# Mutating a minibinder against an archaeal DUF3227 protein

The target is a DUF3227 domain-containing protein from a Candidatus Bathyarchaeota archaeon.

Target sequence: MKEEFEAIFEEAVDKGLSIIGSVSKEVILHFMSENYGVKKGSMGSDPSRIHEALMGILGDGARFAEKCILSALCELTGLEPITVKDKGFVEAIREIRRIYEEKRSRSPGI

Starting binder: MSSSKEERRRKVRKRIKDAIKELEREIIRNGKEAGVDEEELRDFIKQFIKQFKKFLEERAESQ

Structure prediction before any mutation:
């Protein structure tokens, strides 16, 4: 069974890329799949692979896409964007995951 | 005497150019709404348009 956070992160990739535009999302996802083996259903497990793919496709322009993804991830997890300011993409996702999972452990089922 | 084929090719090239301009404008609009740095937006557009052209070429080759 896929981890809950991994599903949330995959949704953030989709929502984040949609911020740029639907055609832009289609083209980027095409090359992520064709050239980097990043496919739906497995995107959420490897943030480093997502970063590598975006850098390979977009070069310096990857930062725009990554900011969009992180913005969507913060929205989906209820975190403020300042939480990840000044962090690299992979480091930011690890921090968001840590906070998200800590929140869940502080609120165990009644 | 120019051929009908050459005129059709010219029209297709123009439509592709127009589609790229419209896509670029959409990206700029959405990037500004997302608060993205202008330099980061330019870097994205430059590289994305290269990939978009490759994407179109791949589809043309598969016909």
């Amino acid at each position: 069974m896929k981890e809950e956070f991994e599903a949330i992160f995959e949704e953030a990739v989709d929502k984040g890329l949609s911020i740029i535009g639907s055609v832009s999302k289609e083209v980027i996802l095409h090359f992520m799949s064709e050239n980097y083996g990043v496919k739906k259903g497995s995107m959420g497990s490897d943030p480093s692979r997502i970063h590598e793919a975006l850098m390979g496709i977009l070069g310096d322009g990857a930062r725009f896409a990554e900011k969009c993804i992180l913005s969507a991830l913060c929205e989906l997890t209820g975190l403020e964007p300042i939480t990840v300011k000044d962090k690299g993409f992979v480091e930011a996702i690890r921090e968001i995951r840590r906070i998200y999972e800590e929140k869940r452990s502080r609120s165990p089922g009644i | 005497m120019s051929s009908s084929k050459e005129e059709r090719r010219r029209k297709v090239r123009k439509r592709i150019k127009d589609a790229i301009k419209e896509l670029e404008r959409e990206i700029i609009r959405n990037g500004k709404e997302a608060g993205v740095d202008e330099e980061e937006l330019r870097d994205f557009i430059k590289q994305f348009i290269k990939q978009f052209k490759k994407f179109l070429e791949e589809r043309a080759e598969s016909q």

All structures and binding outcomes here are computed predictions, with no experiments behind them.

## Step 1: Phe44Val and Glu58Thr

The starting binder is our first template, the best design so far. On its second helix, Phe44 nestles among the target's Ile20, Ile28, Leu58, Gly61 and Phe64, while Glu58 hydrogen-bonds to target His30.

Predicted affinity falls sharply, and the variant cannot be placed reliably on the target. Valine is probably too small for this hydrophobic pocket, though either mutation could contribute.

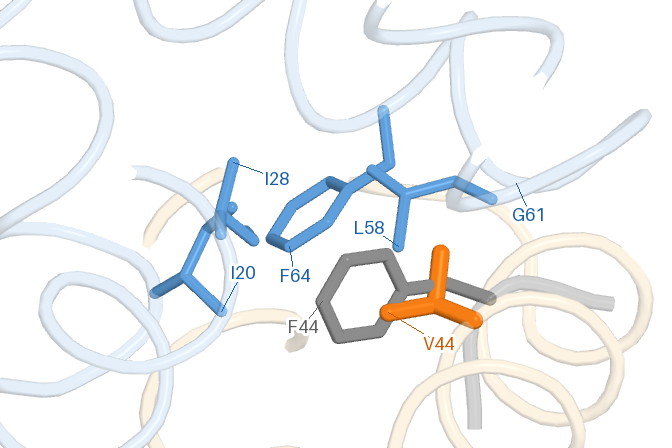
Phe44Val beside target Ile20, Ile28, Leu58 and Phe64, with the old side chain gray, the new one orange and target residues blue. The close-ups each come from a single predicted structure, whose polar contacts are dashed; a bond that most other predictions lack is treated as absent in the text.

## Step 2: Asp43Glu and Gln47Arg

The binder's Asp43 lies against target Asp60, putting two negative charges close together. One helical turn along, Gln47 touches target Leu58.

The pair is predicted to improve binding and becomes the template. Glu43 still meets Asp60, but the close approach of like charges is gone. Arg47 keeps the Leu58 contact and adds hydrogen bonds to the target backbone at Gly56 and Ile57. Both changes plausibly help.

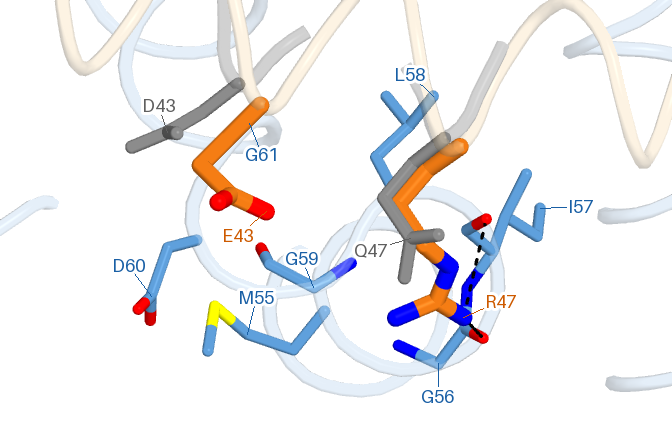
Gln47Arg and Asp43Glu beside target Gly56, Ile57, Leu58 and Asp60.

## Step 3: Arg47Ala

This mutation trims the binder arginine that reaches the target backbone at Gly56 and Ile57 and rests on Leu58.

Binding is predicted to weaken greatly. Alanine still touches Leu58, but both hydrogen bonds vanish. That suggests arginine's value lies in its long reach and its tip, which is well suited to donating hydrogen bonds to backbone carbonyls.

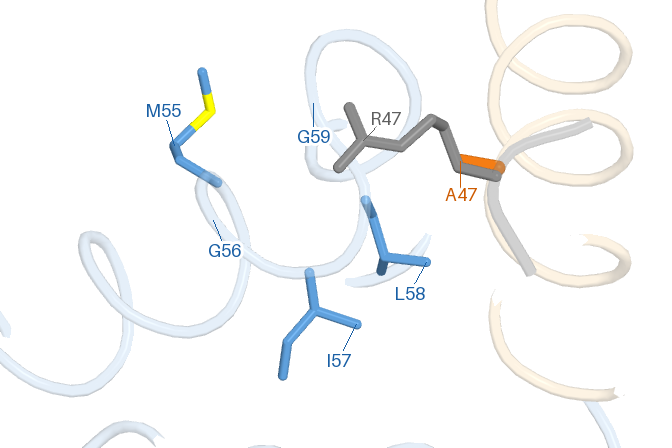
Arg47Ala beside target Gly56, Ile57 and Leu58.

## Step 4: Arg47Tyr and Glu58Lys

An aromatic ring replaces the backbone-binding Arg47. The charge is also reversed at binder Glu58, which in this template only grazes target His30 and Phe31.

The result is a steep drop in predicted affinity. Tyr47 lies against target Leu58 and Gly59 without the hydrogen bonds, Lys58 finds no lasting partner, and binder Glu40 loses touch with target Arg63. Bulk seems a poor substitute for arginine's bonds, although the lysine may share the blame.

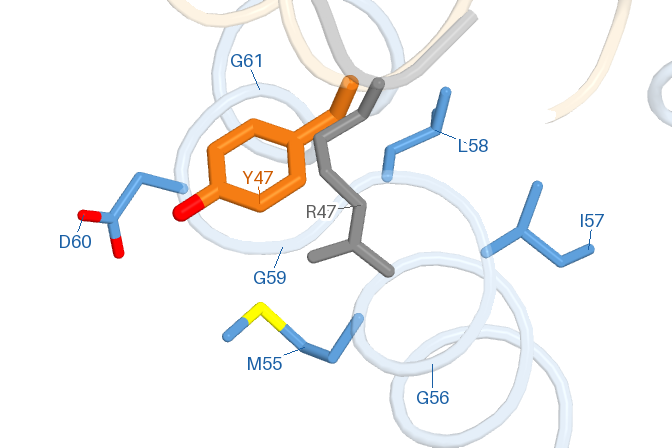
Arg47Tyr beside target Gly56, Ile57, Leu58 and Gly59.

## Step 5: Phe44Ala

Binder Phe44 changes alone this time, giving up the ring that sits among target Ile20, Ile28, Leu58, Gly61 and Phe64.

The mutation is predicted to impair binding severely, and no trustworthy complex emerges. A methyl group would leave the pocket largely empty, so Phe44 looks like a central anchor.

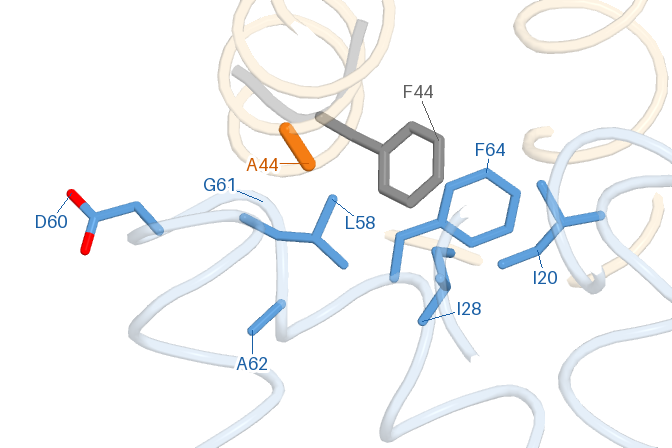
Phe44Ala, overlaid on the template's pose, beside target Ile20, Ile28, Leu58 and Phe64.

## Step 6: Leu41Met and Phe48Leu

Both sites are on the binder's second helix. Leu41 leans on target Phe64, and Phe48 covers target Ser24, Val27 and Ile28.

Predicted affinity falls. Met41 makes no consistent contact, while Leu48 keeps the ring's partners and adds target Leu58. Binder Phe52 also picks up target Val23. Losing the grip on Phe64 may matter, or leucine may fill its space less snugly than phenylalanine.

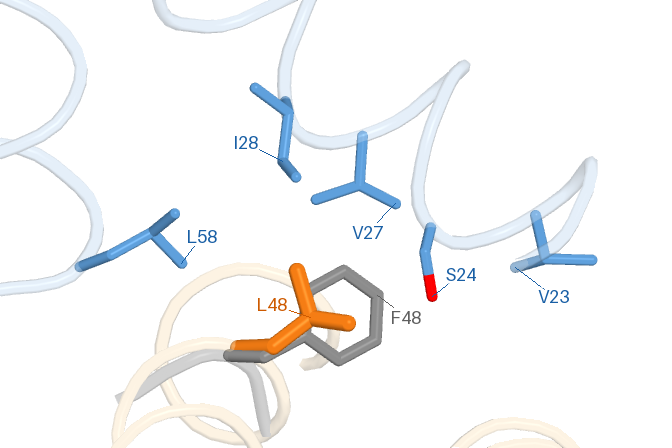
Phe48Leu beside target Ser24, Val27, Ile28 and Leu58.

## Step 7: Asn30Tyr and Phe48Leu

Asn30, on the binder's first helix, hydrogen-bonds to the target backbone at Ile19 and Ile20 and touches Ile20. Its mutation is paired with leucine in place of Phe48, over target Ser24, Val27 and Ile28.

Together they are predicted to weaken binding substantially. Tyr30 meets target Ile19, Phe64 and Cys68 but loses both hydrogen bonds, and Leu48 no longer reaches Val27. The compact amide probably fits this backbone better than a ring, though its share of the loss is unclear.

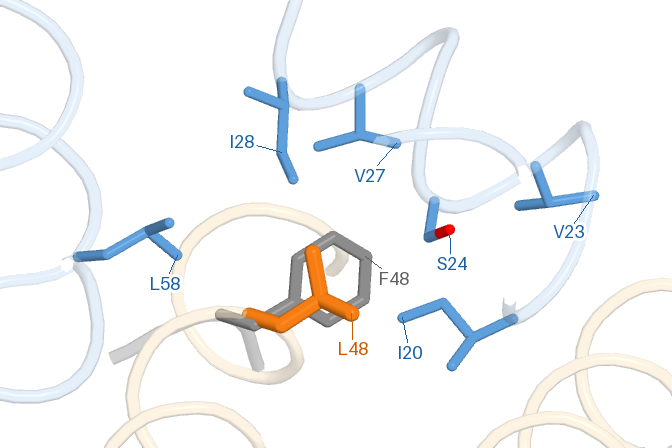
Phe48Leu beside target Ser24, Val27 and Ile28.

## Step 8: Asn30Arg

Here a longer, charged hydrogen-bond donor replaces binder Asn30, the partner of the target backbone at Ile19 and Ile20.

The swap is predicted to impair binding. Arg30 keeps the bond to Ile19 and still touches Ile20, but the second bond disappears. Asparagine appears to have the length and geometry to make both.

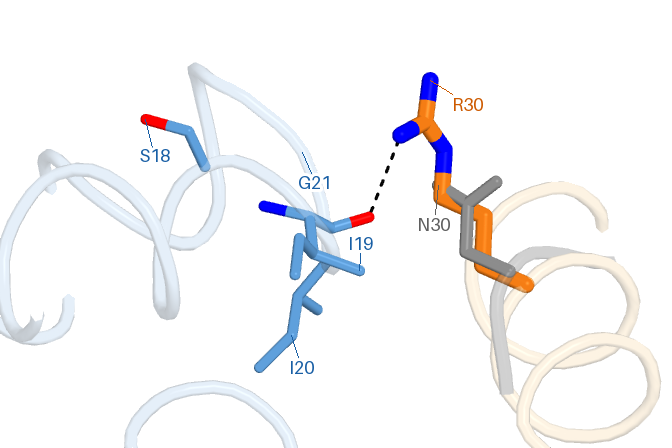
Asn30Arg beside target Ile19 and Ile20.

## Step 9: Phe48Asn

A small polar side chain takes the place of binder Phe48, against target Ser24, Val27 and Ile28.

Predicted affinity plunges, leaving no dependable bound structure. Asparagine covers less of this mostly hydrophobic patch, and burying its amide with few polar partners is likely costly.

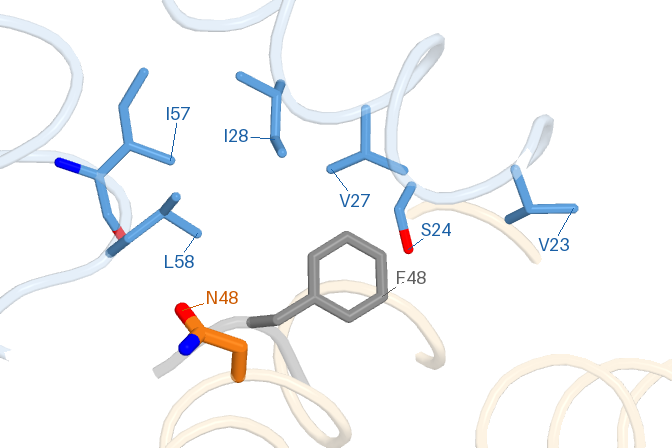
Phe48Asn beside target Ser24, Val27 and Ile28.

## Step 10: Glu43Arg and Phe55Leu

Binder Glu43 sits against target Asp60. Farther along the helix, Phe55 spans target Val27, His30 and Phe31.

This combination is predicted to weaken binding markedly. Arg43 touches Asp60 without forming a salt bridge, Leu55 retains only Val27, and binder Arg47 loses both backbone bonds. Repulsion between the neighboring arginines could be responsible, as could the missing ring.

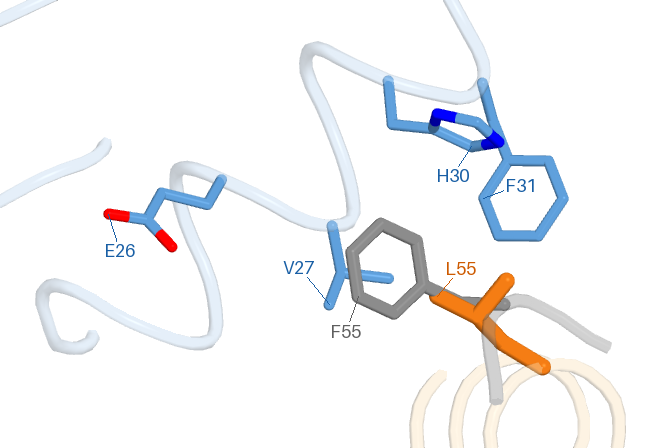
Phe55Leu beside target Val27, His30 and Phe31.

## Step 11: Phe55His

Histidine puts a smaller, more polar ring where binder Phe55 meets target Val27, His30 and Phe31.

There is a large fall in predicted affinity. His55 keeps His30 and Phe31 but lets go of Val27, and a new contact between binder Ile27 and target Ile20 does not compensate. Leucine and histidine each cover only part of the patch, suggesting that it takes a broad, nonpolar ring to span it.

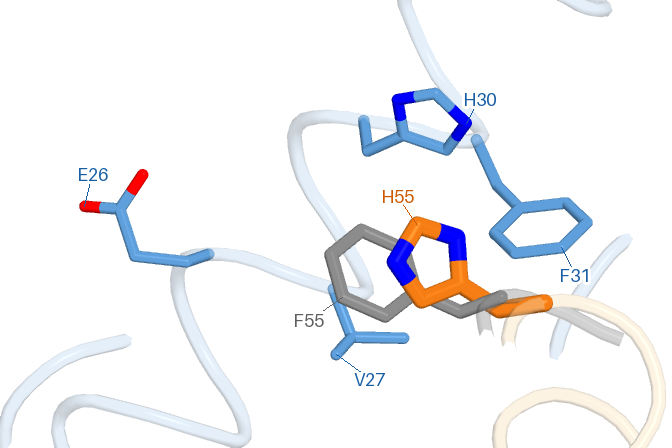
Phe55His beside target Val27, His30 and Phe31.

## Step 12: Phe48Leu and Phe52Met

Two binder rings become flexible hydrophobic chains. Phe48 rests on target Ser24, Val27 and Ile28, and Phe52 on Val27.

The double mutation is predicted to impair binding heavily. Yet both replacements keep their partners, with Leu48 adding target Leu58 and Met52 adding target Val23. Binder Leu23 gains target Ser24, while binder Asn30 stops packing against target Ile20. These contacts do not explain so large a loss.

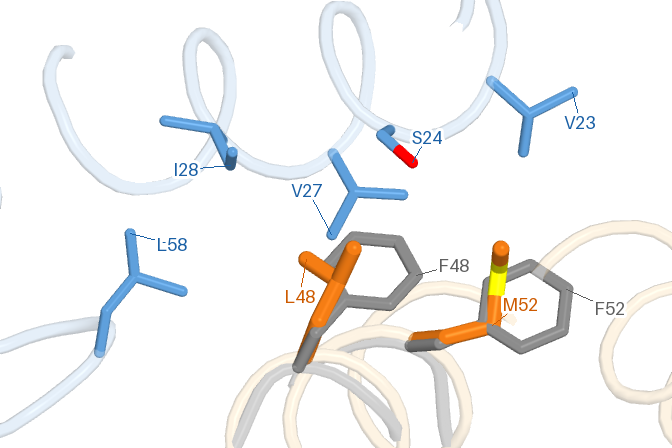
Phe48Leu and Phe52Met beside target Val23, Ser24, Val27, Ile28 and Leu58.

## Step 13: Leu23Phe and Leu41Gly

Leu23, on the binder's first helix, touches target Val23. Leu41, on the second, leans on target Phe64.

Predicted affinity falls a long way. Phe23 shifts to target Ser24, and Gly41 only brushes Phe64. Other contacts rearrange, and binder Arg47 loses its backbone bonds. Glycine removes packing and tends to destabilize helices, but the bulkier Phe23 might also displace the binder.

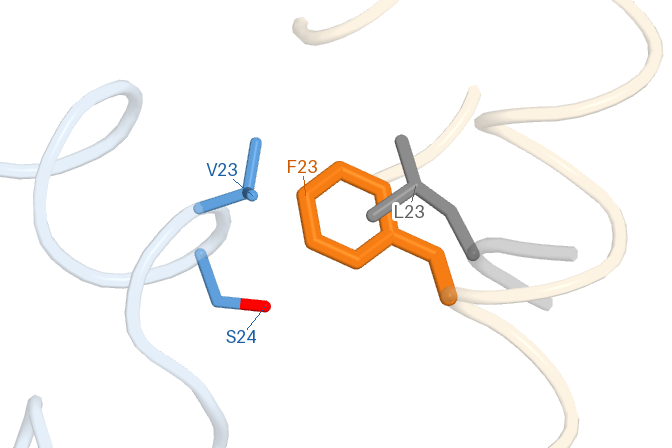
Leu23Phe beside target Val23 and Ser24.

## Step 14: Glu40Arg and Arg59Tyr

Binder Glu40 rests against target Arg63 and forms a salt bridge with target Lys67. Arg59, near the binder's C-terminus, makes only glancing contact with target Glu26.

Binding is predicted to weaken drastically, and the binder's placement becomes uncertain. A positive charge beside Arg63 and Lys67 is a likely culprit, though Tyr59 cannot be ruled out.

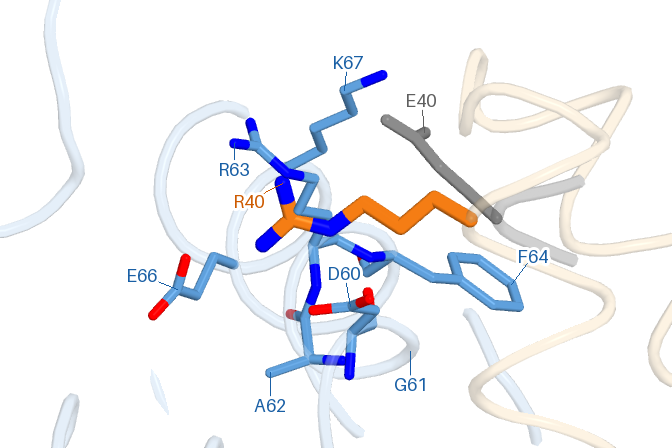
Glu40Arg, overlaid on the template's pose, beside target Arg63 and Lys67.

## Step 15: Phe48Tyr and Phe55Val

Binder Phe48, over target Ser24, Val27 and Ile28, gains a hydroxyl. Phe55, over target Val27, His30 and Phe31, shrinks to valine.

These mutations are predicted to impair binding badly, with no credible docked arrangement. The hydroxyl may be hard to bury, and valine is probably too short to span its patch. Their effects cannot be separated.

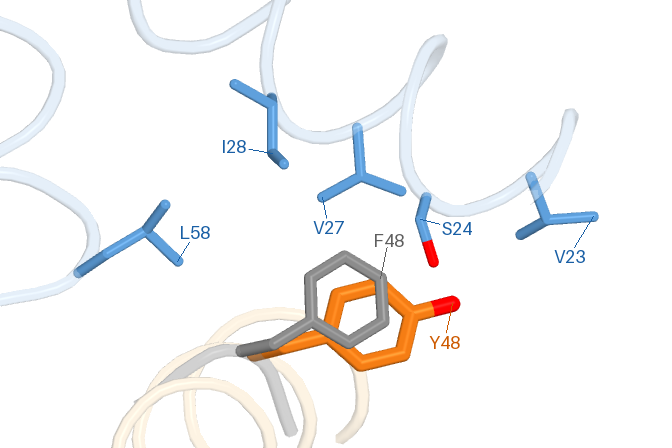
Phe48Tyr, overlaid on the template's pose, beside target Ser24, Val27 and Ile28.

## Step 16: Glu40Ile

An uncharged, branched side chain replaces binder Glu40, which touches target Arg63 and pairs with target Lys67.

Predicted affinity rises, and this variant becomes the template. Ile40 sits against target Gly61 and Arg63. The salt bridge is gone, but Lys67 now hydrogen-bonds to the binder backbone at Ala34 and Gly35. Binder Phe52, meanwhile, loses target Val27. Exposed salt bridges often contribute little, so nonpolar packing and a new partner for the lysine may be a favorable trade.

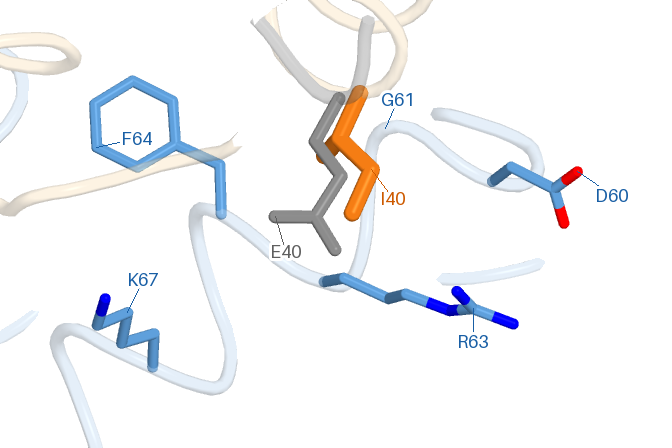
Glu40Ile beside target Gly61, Arg63 and Lys67.

## The best design

Carrying Glu40Ile, Asp43Glu and Gln47Arg, the best design has a confidently modelled interface and is predicted to bind far more strongly than the starting binder.

Final sequence: MSSSKEERRRKVRKRIKDAIKELEREIIRNGKEAGVDEEILREFIKRFIKQFKKFLEERAESQ

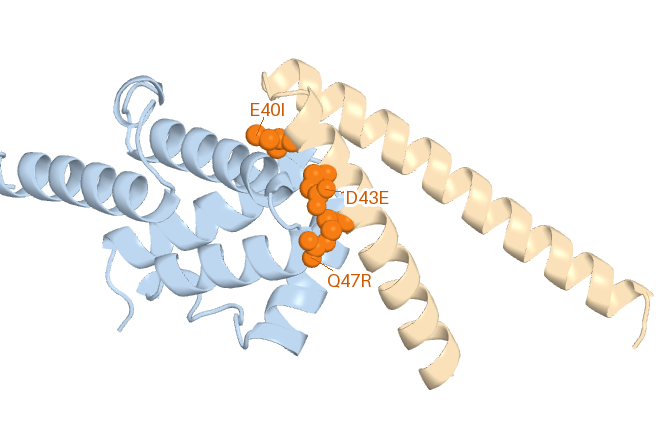
The final complex, with the target pale blue, the binder pale orange and the mutated side chains as orange spheres.

## What this target wants

The predictions favor a row of phenylalanines on the binder's second helix. Phe44 fills the pocket lined by target Ile20, Ile28, Leu58 and Phe64, Phe48 covers Ser24, Val27 and Ile28, and Phe55 spans Val27, His30 and Phe31. Smaller or more polar replacements are best avoided. Binder Leu23, Leu41 and Phe52 add packing, though none was mutated alone.

Around that core, the models favor hydrogen bonds to the target backbone: a compact asparagine at binder position 30 for Ile19 and Ile20, and a long arginine at 47 for the stretch around Gly56. The unmutated binder Gln51 also bonds to the backbone, at target Ile57.

Charge pairing alone is a poor guide. Beside target Arg63 and Lys67, the predictions prefer isoleucine at binder position 40 to a salt-bridging glutamate, and the best design keeps glutamate at 43 despite target Asp60. Arginine at either position appears only in double mutants predicted to bind far more weakly, so it warrants caution.